# A helical minibinder against ThiS

The surface covered here belongs to ThiS, a sulfur carrier protein from Bacillales. It combines hydrophobic strand residues, a charged rim and a phenylalanine near the C-terminal tail. Every structure and binding effect described comes from computation rather than measurement.

Target: MNLIINSDEVLVDDAVSTVADLLSYFELDQKVAIVELNRVILEKSKHADARLANGDVVEIVHFVGGG

Starting binder, 90 residues: SARYARLVRGLSQRDRRAVLRVAEDARAEVRREGIEDPDEILDAVVRQARKVPGRLSREVLILLAGIAEAIRAGPEAAEEFIRIVREEAQ

Backbone model:
């Protein structure tokens, strides 16, 4: 499926179906990450139920902290 | 940390106040509700962020992920984050 992630067009595995799957795909599921899907900031508790569609616009941000 | 301060300095005053308000309100919610689960702490930050009128920039969202992490780390880390944001918002 084709997504726009952080302003870049990205082709992801068709097995990816939810925002939770997408975070796991990028190895971000264990990070403190905020996801905005089509201009809506999603609670983490909603990621597993938020389905992705071809052409969806996603912002994934996480903080790389520490010195 | 130095990274927080640099991101905050790059924000408009409106965005700095939004980050500060979200950080303070999320910390208060976590304390009041006794929230300990890391995902619920992140959800508290998101709930407060959704109350801000208008769209939040990527830089603001990065800082909000930072406050969620600081609150999860403990009250001293959260206070340090808030102090940095407050000082740069002056």
């Amino acid at each position: 499926m084709n997504l726009i992630i952080n302003s870049d067009e990205v082709l992801v595995d068709d097995a990816v179906s939810t925002v939770a799957d997408l975070l796991s795909y990028f190895e971000l599921d264990q990070k403190v990450a905020i996801v905005e899907l089509n201009r809506v900031i999603l609670e983490k508790s909603k990621h597993a139920d938020a389905r992705l569609a071809n052409g969806d616009v996603v912002e994934i941000v996480h903080f790389v902290g520490g010195g | 940390s130095a990274r927080y301060a640099r991101l905050v300095r790059g924000l408009s005053q409106r965005d700095r106040r939004a980050v500060l308000r979200v950080a303070e309100d999320a910390r208060a919610e976590v304390r009041r509700e006794g929230i300990e689960d890391p995902d619920e702490i992140l959800d508290a930050v998101v709930r407060q962020a959704r109350k801000v009128p208008g769209r939040l920039s990527r830089e603001v969202l990065i800082l909000l992920a930072g406050i969620a992490e600081a609150i999860r780390a403990g009250p001293e880390a959260a206070e340090e984050f808030i102090r940095i944001v407050r000082e740069e918002a002056q």

Binder helix 3 lies along target I41 to S45, helix 4 crosses target V32, I34 and V61 to F63, and helix 1 reaches target F63. Each mutant is compared with the incumbent, the best design so far.

## D to E at position 43, R to K at 58, L to P at 64

With these swaps included, the binder is predicted to fall far behind the incumbent. No reliable pose emerges. Originally, binder D43 hydrogen-bonds to target K44 and S45, and binder R58 pairs with target E59. Proline may disrupt helix 4, but no swap is isolated.

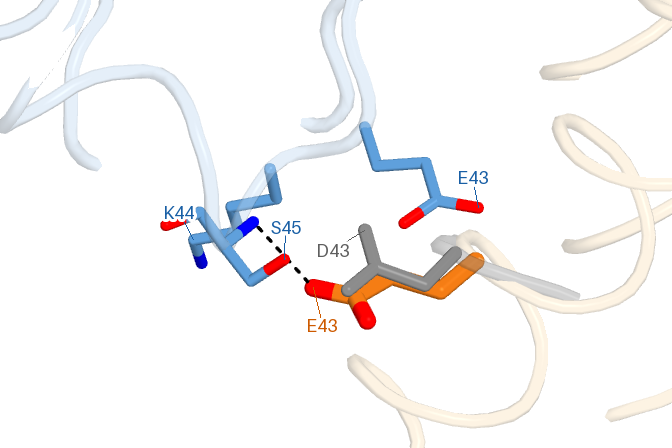
D to E at position 43 beside target E43, K44 and S45, with the old side chain gray, the new orange and the target blue. Here and below, any dashes link polar atoms that lie close in one sampled model; a bond that most other predictions lack is treated as absent in the text.

## L to M at position 42, D to S at 43, R to E at 58

Predicted affinity drops sharply. The pose is again uncertain. Binder L42 had rested against target I34 and K44, serine shortens position 43, and glutamate at 58 could repel target E59.

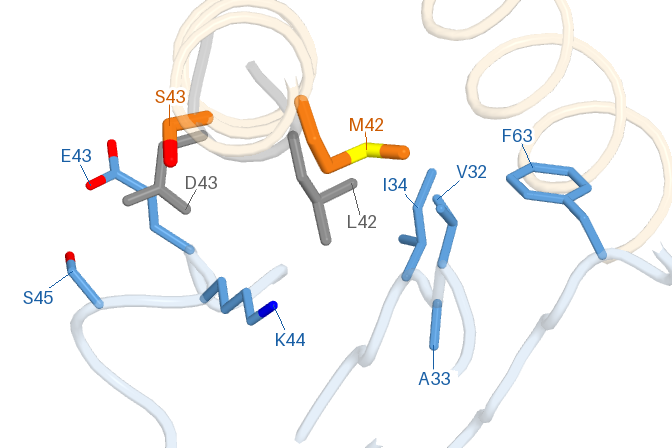
L to M at position 42 and D to S at 43, near target I34, K44 and S45.

## A to E at position 28

Next to the incumbent, this mutant is expected to bind about equally well. Neither side chain at this helix 2 position holds a target contact. The swap is not kept.

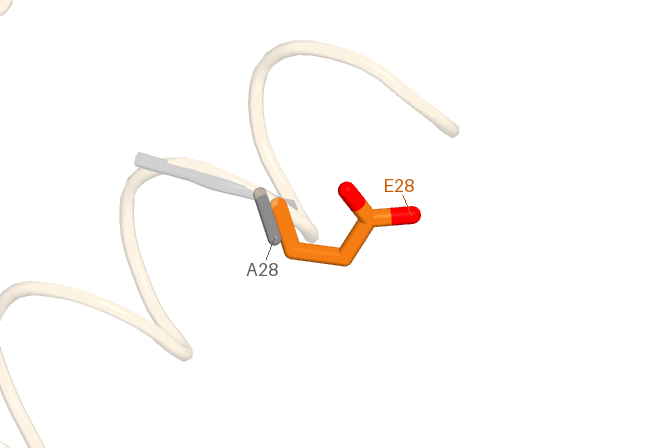
A to E at position 28, with no target residue close enough to draw.

## D to Y at position 43

The computed verdict is strongly destabilizing for binding, with no dependable pose. Despite nearby target E43, the original aspartate accepts hydrogen bonds from the backbone of target K44 and S45, where a short helix begins. Tyrosine probably cannot reproduce that cap.

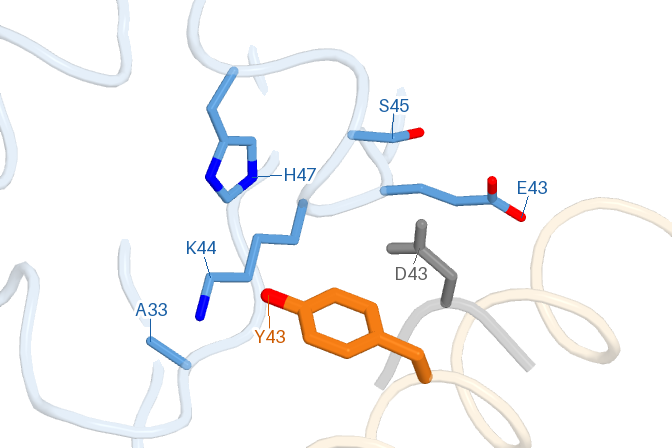
D to Y at position 43, near target E43, K44 and S45.

## R to M at position 55, L to K at 64, E to R at 69

Introducing these swaps greatly lowers predicted affinity. Methionine cannot keep binder R55's salt bridge to target E36, and the other swaps put positive charges near hydrophobic target I34 and V32. Without a trustworthy pose, the cause stays open.

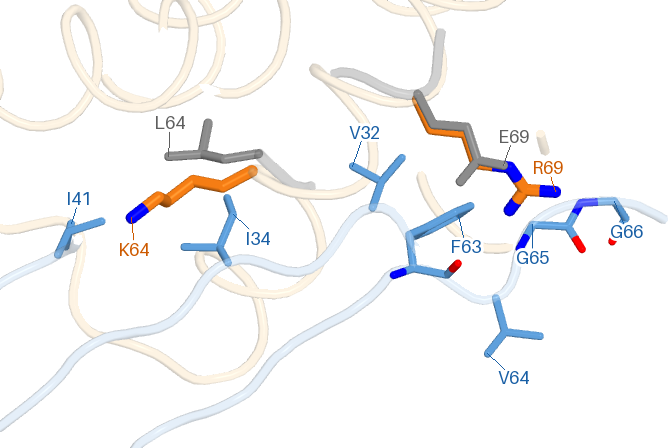
L to K at position 64 and E to R at 69, laid onto the earlier design's pose near target V32 and I34.

## L to F at position 42

With phenylalanine here, the binder is expected to trail the incumbent badly. The ring keeps leucine's contacts with target I34 and K44 and adds V32 and A33. Wider contact need not mean better fit, and the ring may be too bulky.

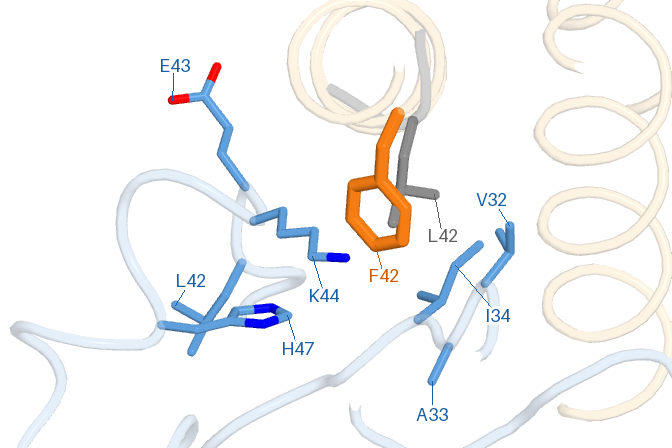
L to F at position 42, near target V32, A33, I34 and K44.

## R to L at position 3, D to N at 43, R to E at 50

Modelled affinity falls steeply. Binder N43 still bonds to the backbone of target K44 but loses S45. Binder E50 gives up arginine's hydrogen bond to target I41 and approaches like-charged target E43, while position 3 moves from target F63 to V64. Any of these could contribute.

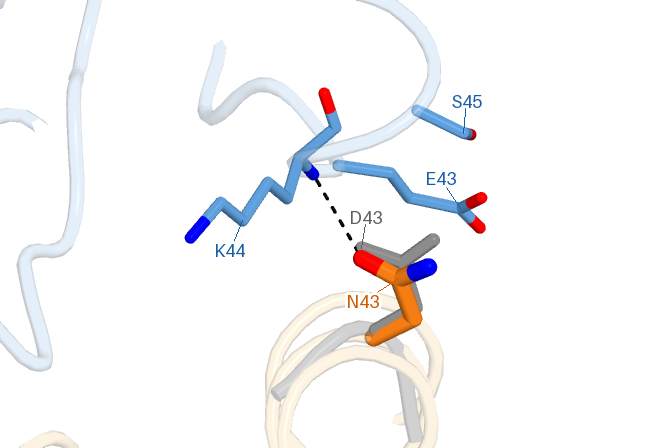
D to N at position 43, beside target E43, K44 and S45.

## R to E at position 3

This mutant is predicted to bind about as well as the incumbent. Arginine lies against target F63, whereas glutamate only grazes G65, so that packing seems dispensable at this stage. Arginine stays.

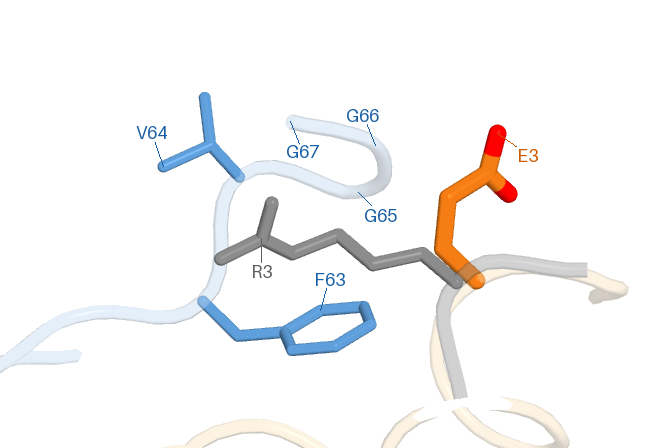
R to E at position 3, near target F63 to G67.

## G to V at position 66

The swap is computed to be roughly neutral for binding. Valine makes firmer contact with target F63, but binder A65 loses target I34 and H62, perhaps offsetting the gain. Glycine stays.

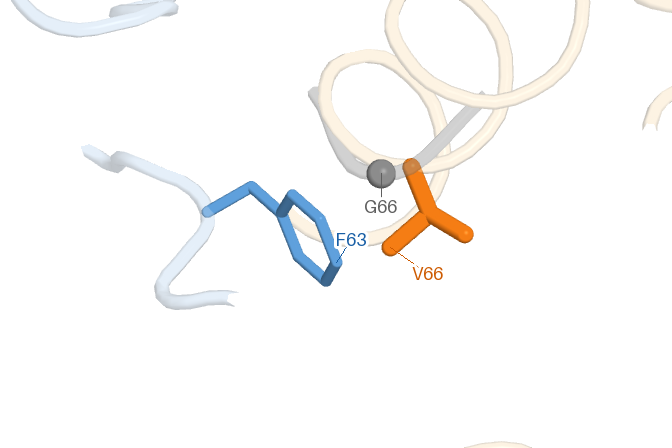
G to V at position 66, beside target F63.

## R to Y at position 58, I to T at 62, A to K at 68

Together these swaps cut predicted affinity heavily. Binder Y58 trades the salt bridge with target E59 for contact with V61. Binder T62 loses isoleucine's contact with target F63 and scarcely reaches V61. Binder K68 meets target F63 as helix 1 lets go of it, suggesting a rearranged interface.

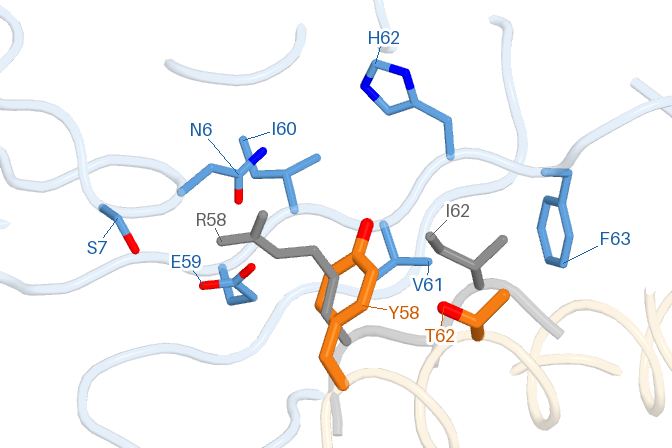
R to Y at position 58 and I to T at 62, near target E59, V61 and F63.

## V to L at position 46

Carrying leucine here, the binder is predicted to fall well short of the incumbent. Leucine adds target I34 to valine's partners, I41 and E43, but binder L42 loses target K44 and binder A65 loses target H62. The extra length may nudge the helices out of place.

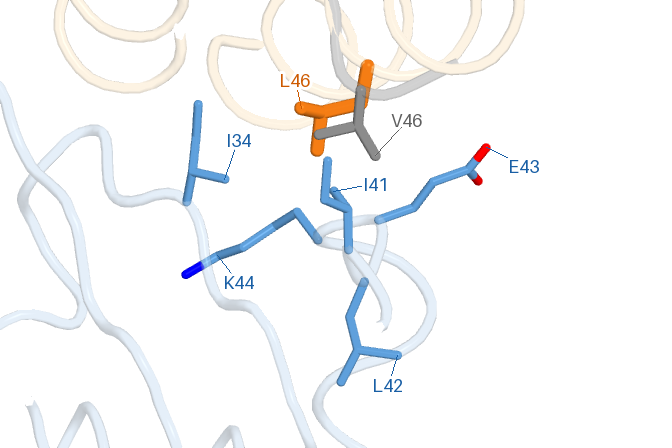
V to L at position 46, near target I34, I41 and E43.

## L to K at position 7

Predicted affinity rises, and this mutant becomes the incumbent. Leucine only brushes target F63, while lysine settles against it, plausibly laying its long hydrocarbon stem on the ring with its charge in solvent. Binder R47 also gains a salt bridge to target E43, though that appears in unimproved mutants too.

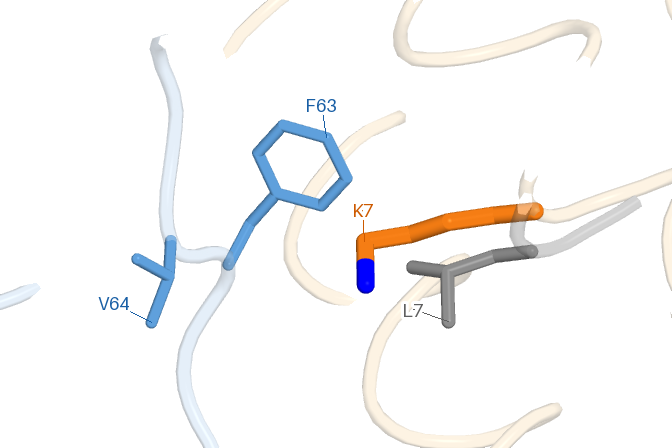
L to K at position 7, near target F63 and V64.

## R to M at position 3, L to W at 42, L to M at 64

Beside the new incumbent, this mutant is modelled to bind far worse. Binder M3 keeps target F63 but not G65, and binder M64 gains target I34. Binder W42 spreads onto target A33 as phenylalanine did, again suggesting excess bulk, though the swaps cannot be separated.

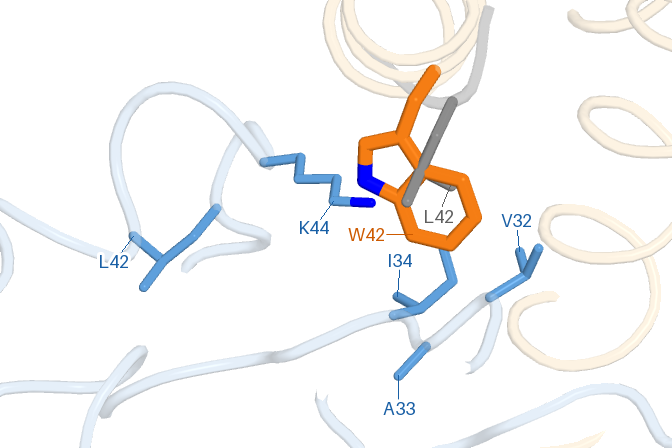
L to W at position 42, near target V32, A33, I34 and K44.

## Y to F at position 4, R to E at 14, E to H at 88

The predicted verdict is stabilizing for binding, and all three swaps join the incumbent. Binder F4 lies against target F63 as tyrosine did, and binder R3 gains a hydrogen bond to the backbone of target V64. Positions 14 and 88 have no lasting target contact before or after. No single swap can claim the credit.

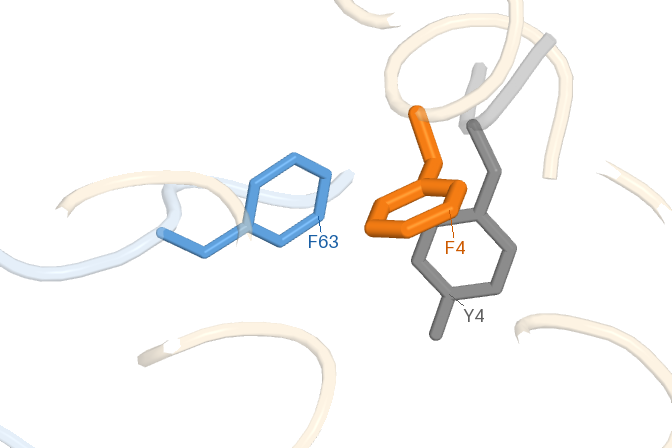
Y to F at position 4, beside target F63.

## I to H at position 62

Introducing histidine sharply reduces expected affinity. Isoleucine spans target V61 and F63, but the more polar ring keeps only V61. Binder R3 and K7 also lose target F63, suggesting that isoleucine helps organize this cluster.

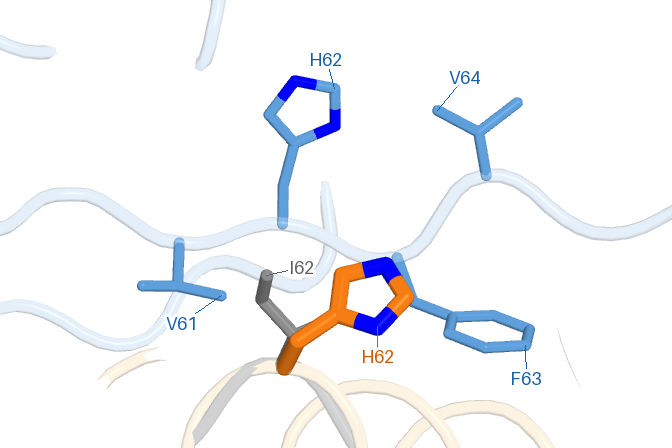
I to H at position 62, near target V61 and F63.

## A to V at position 68

With valine included, the binder is predicted to underperform the incumbent. Valine presses on target V32, which alanine only skims. Target F63 leaves binder R3 and K7 and meets binder A65 and E69, so the added bulk may shift the fit.

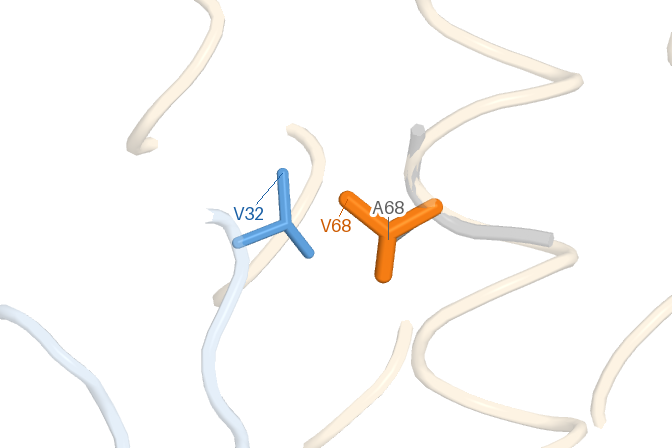
A to V at position 68, beside target V32.

## A to Q at position 68

Computed affinity takes a large fall. Glutamine also reaches target V32, while binder R3 loses target F63, V64 and G65. As with valine, filling this space appears to cost contacts at helix 1.

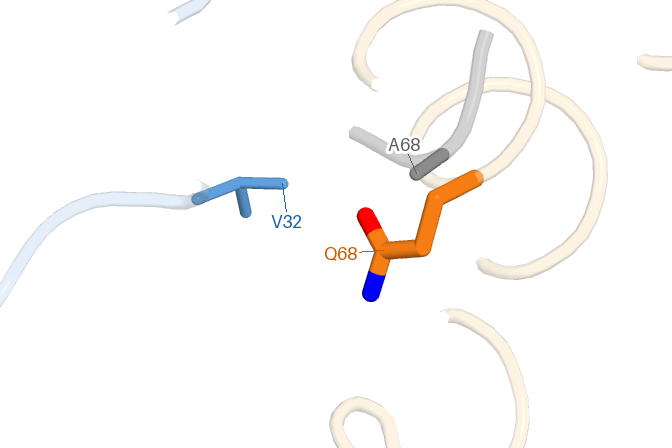
A to Q at position 68, beside target V32.

## L to I at position 61

Against the incumbent, this mutant is expected to bind much worse. Isoleucine keeps target E36 but exchanges I41 for I34 and V61, and binder R3 loses target F63. The two side chains are isomers, so shape or helix preference probably matters.

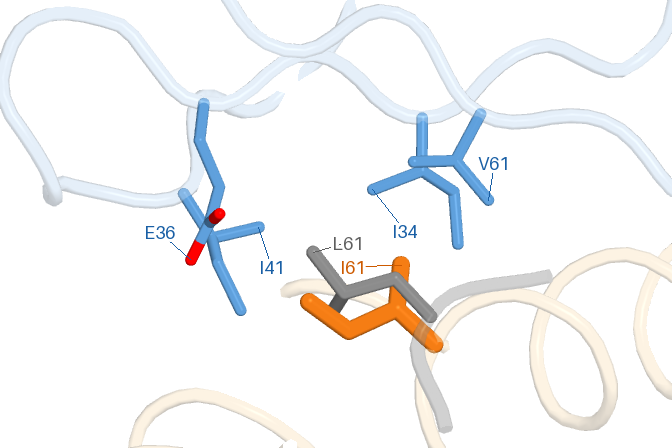
L to I at position 61, near target I34, E36, I41 and V61.

## R to E at position 55, A to F at 65, E to W at 69

These swaps are predicted to destabilize binding strongly. Binder E55 pairs with target R39 in place of E36, and binder W69 loses target V32. Binder F65 extends well beyond alanine's partners, target I34 and H62, and may wedge the surfaces apart, since binder R3 loses the target's tail. Their separate effects are unknown.

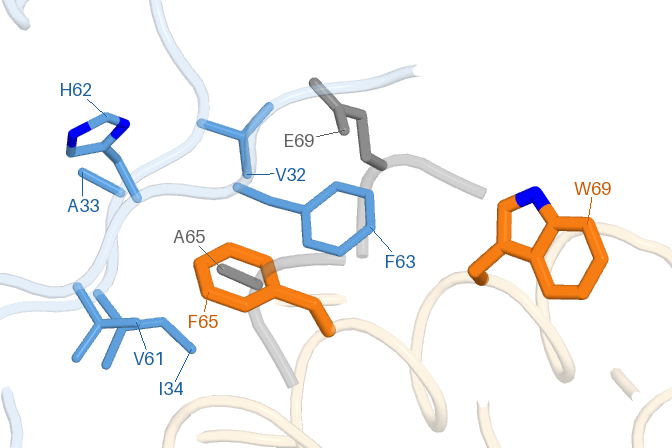
A to F at position 65 and E to W at 69, near target V32, I34, H62 and F63.

## The final design and what ThiS favors

The best design combines L to K at position 7, Y to F at 4, R to E at 14 and E to H at 88. It is predicted to bind far better than the start, with a confidently modelled interface.

Final binder: SARFARKVRGLSQEDRRAVLRVAEDARAEVRREGIEDPDEILDAVVRQARKVPGRLSREVLILLAGIAEAIRAGPEAAEEFIRIVREHAQ

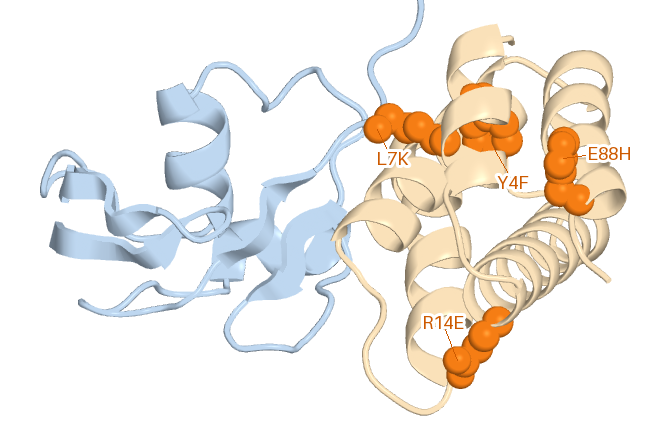
The final complex, with the target pale blue, the binder pale orange and the changed side chains as orange spheres.

The predictions favor a core of closely fitted aliphatic side chains: binder L42, V46, L61 and I62 over target V32, I41, V61 and F63. They favor surrounding target F63 from helix 1, with lysine at 7 and, less certainly, phenylalanine at 4 and arginine at 3.

At the rim, they favor aspartate at 43 to cap target K44 and S45. Binder R47, R55 and R58 pair with target E43, E36 and E59, and binder R50 bonds to the backbone of target I41, although none of these arginines is tested alone.

Position 68, and probably 65, is best kept small. The swaps to avoid are aromatics at 42 or 43, extra length at 46, altered branching at 61 and polar residues at 62. On this surface, added contact is often predicted to weaken binding when it displaces contacts elsewhere.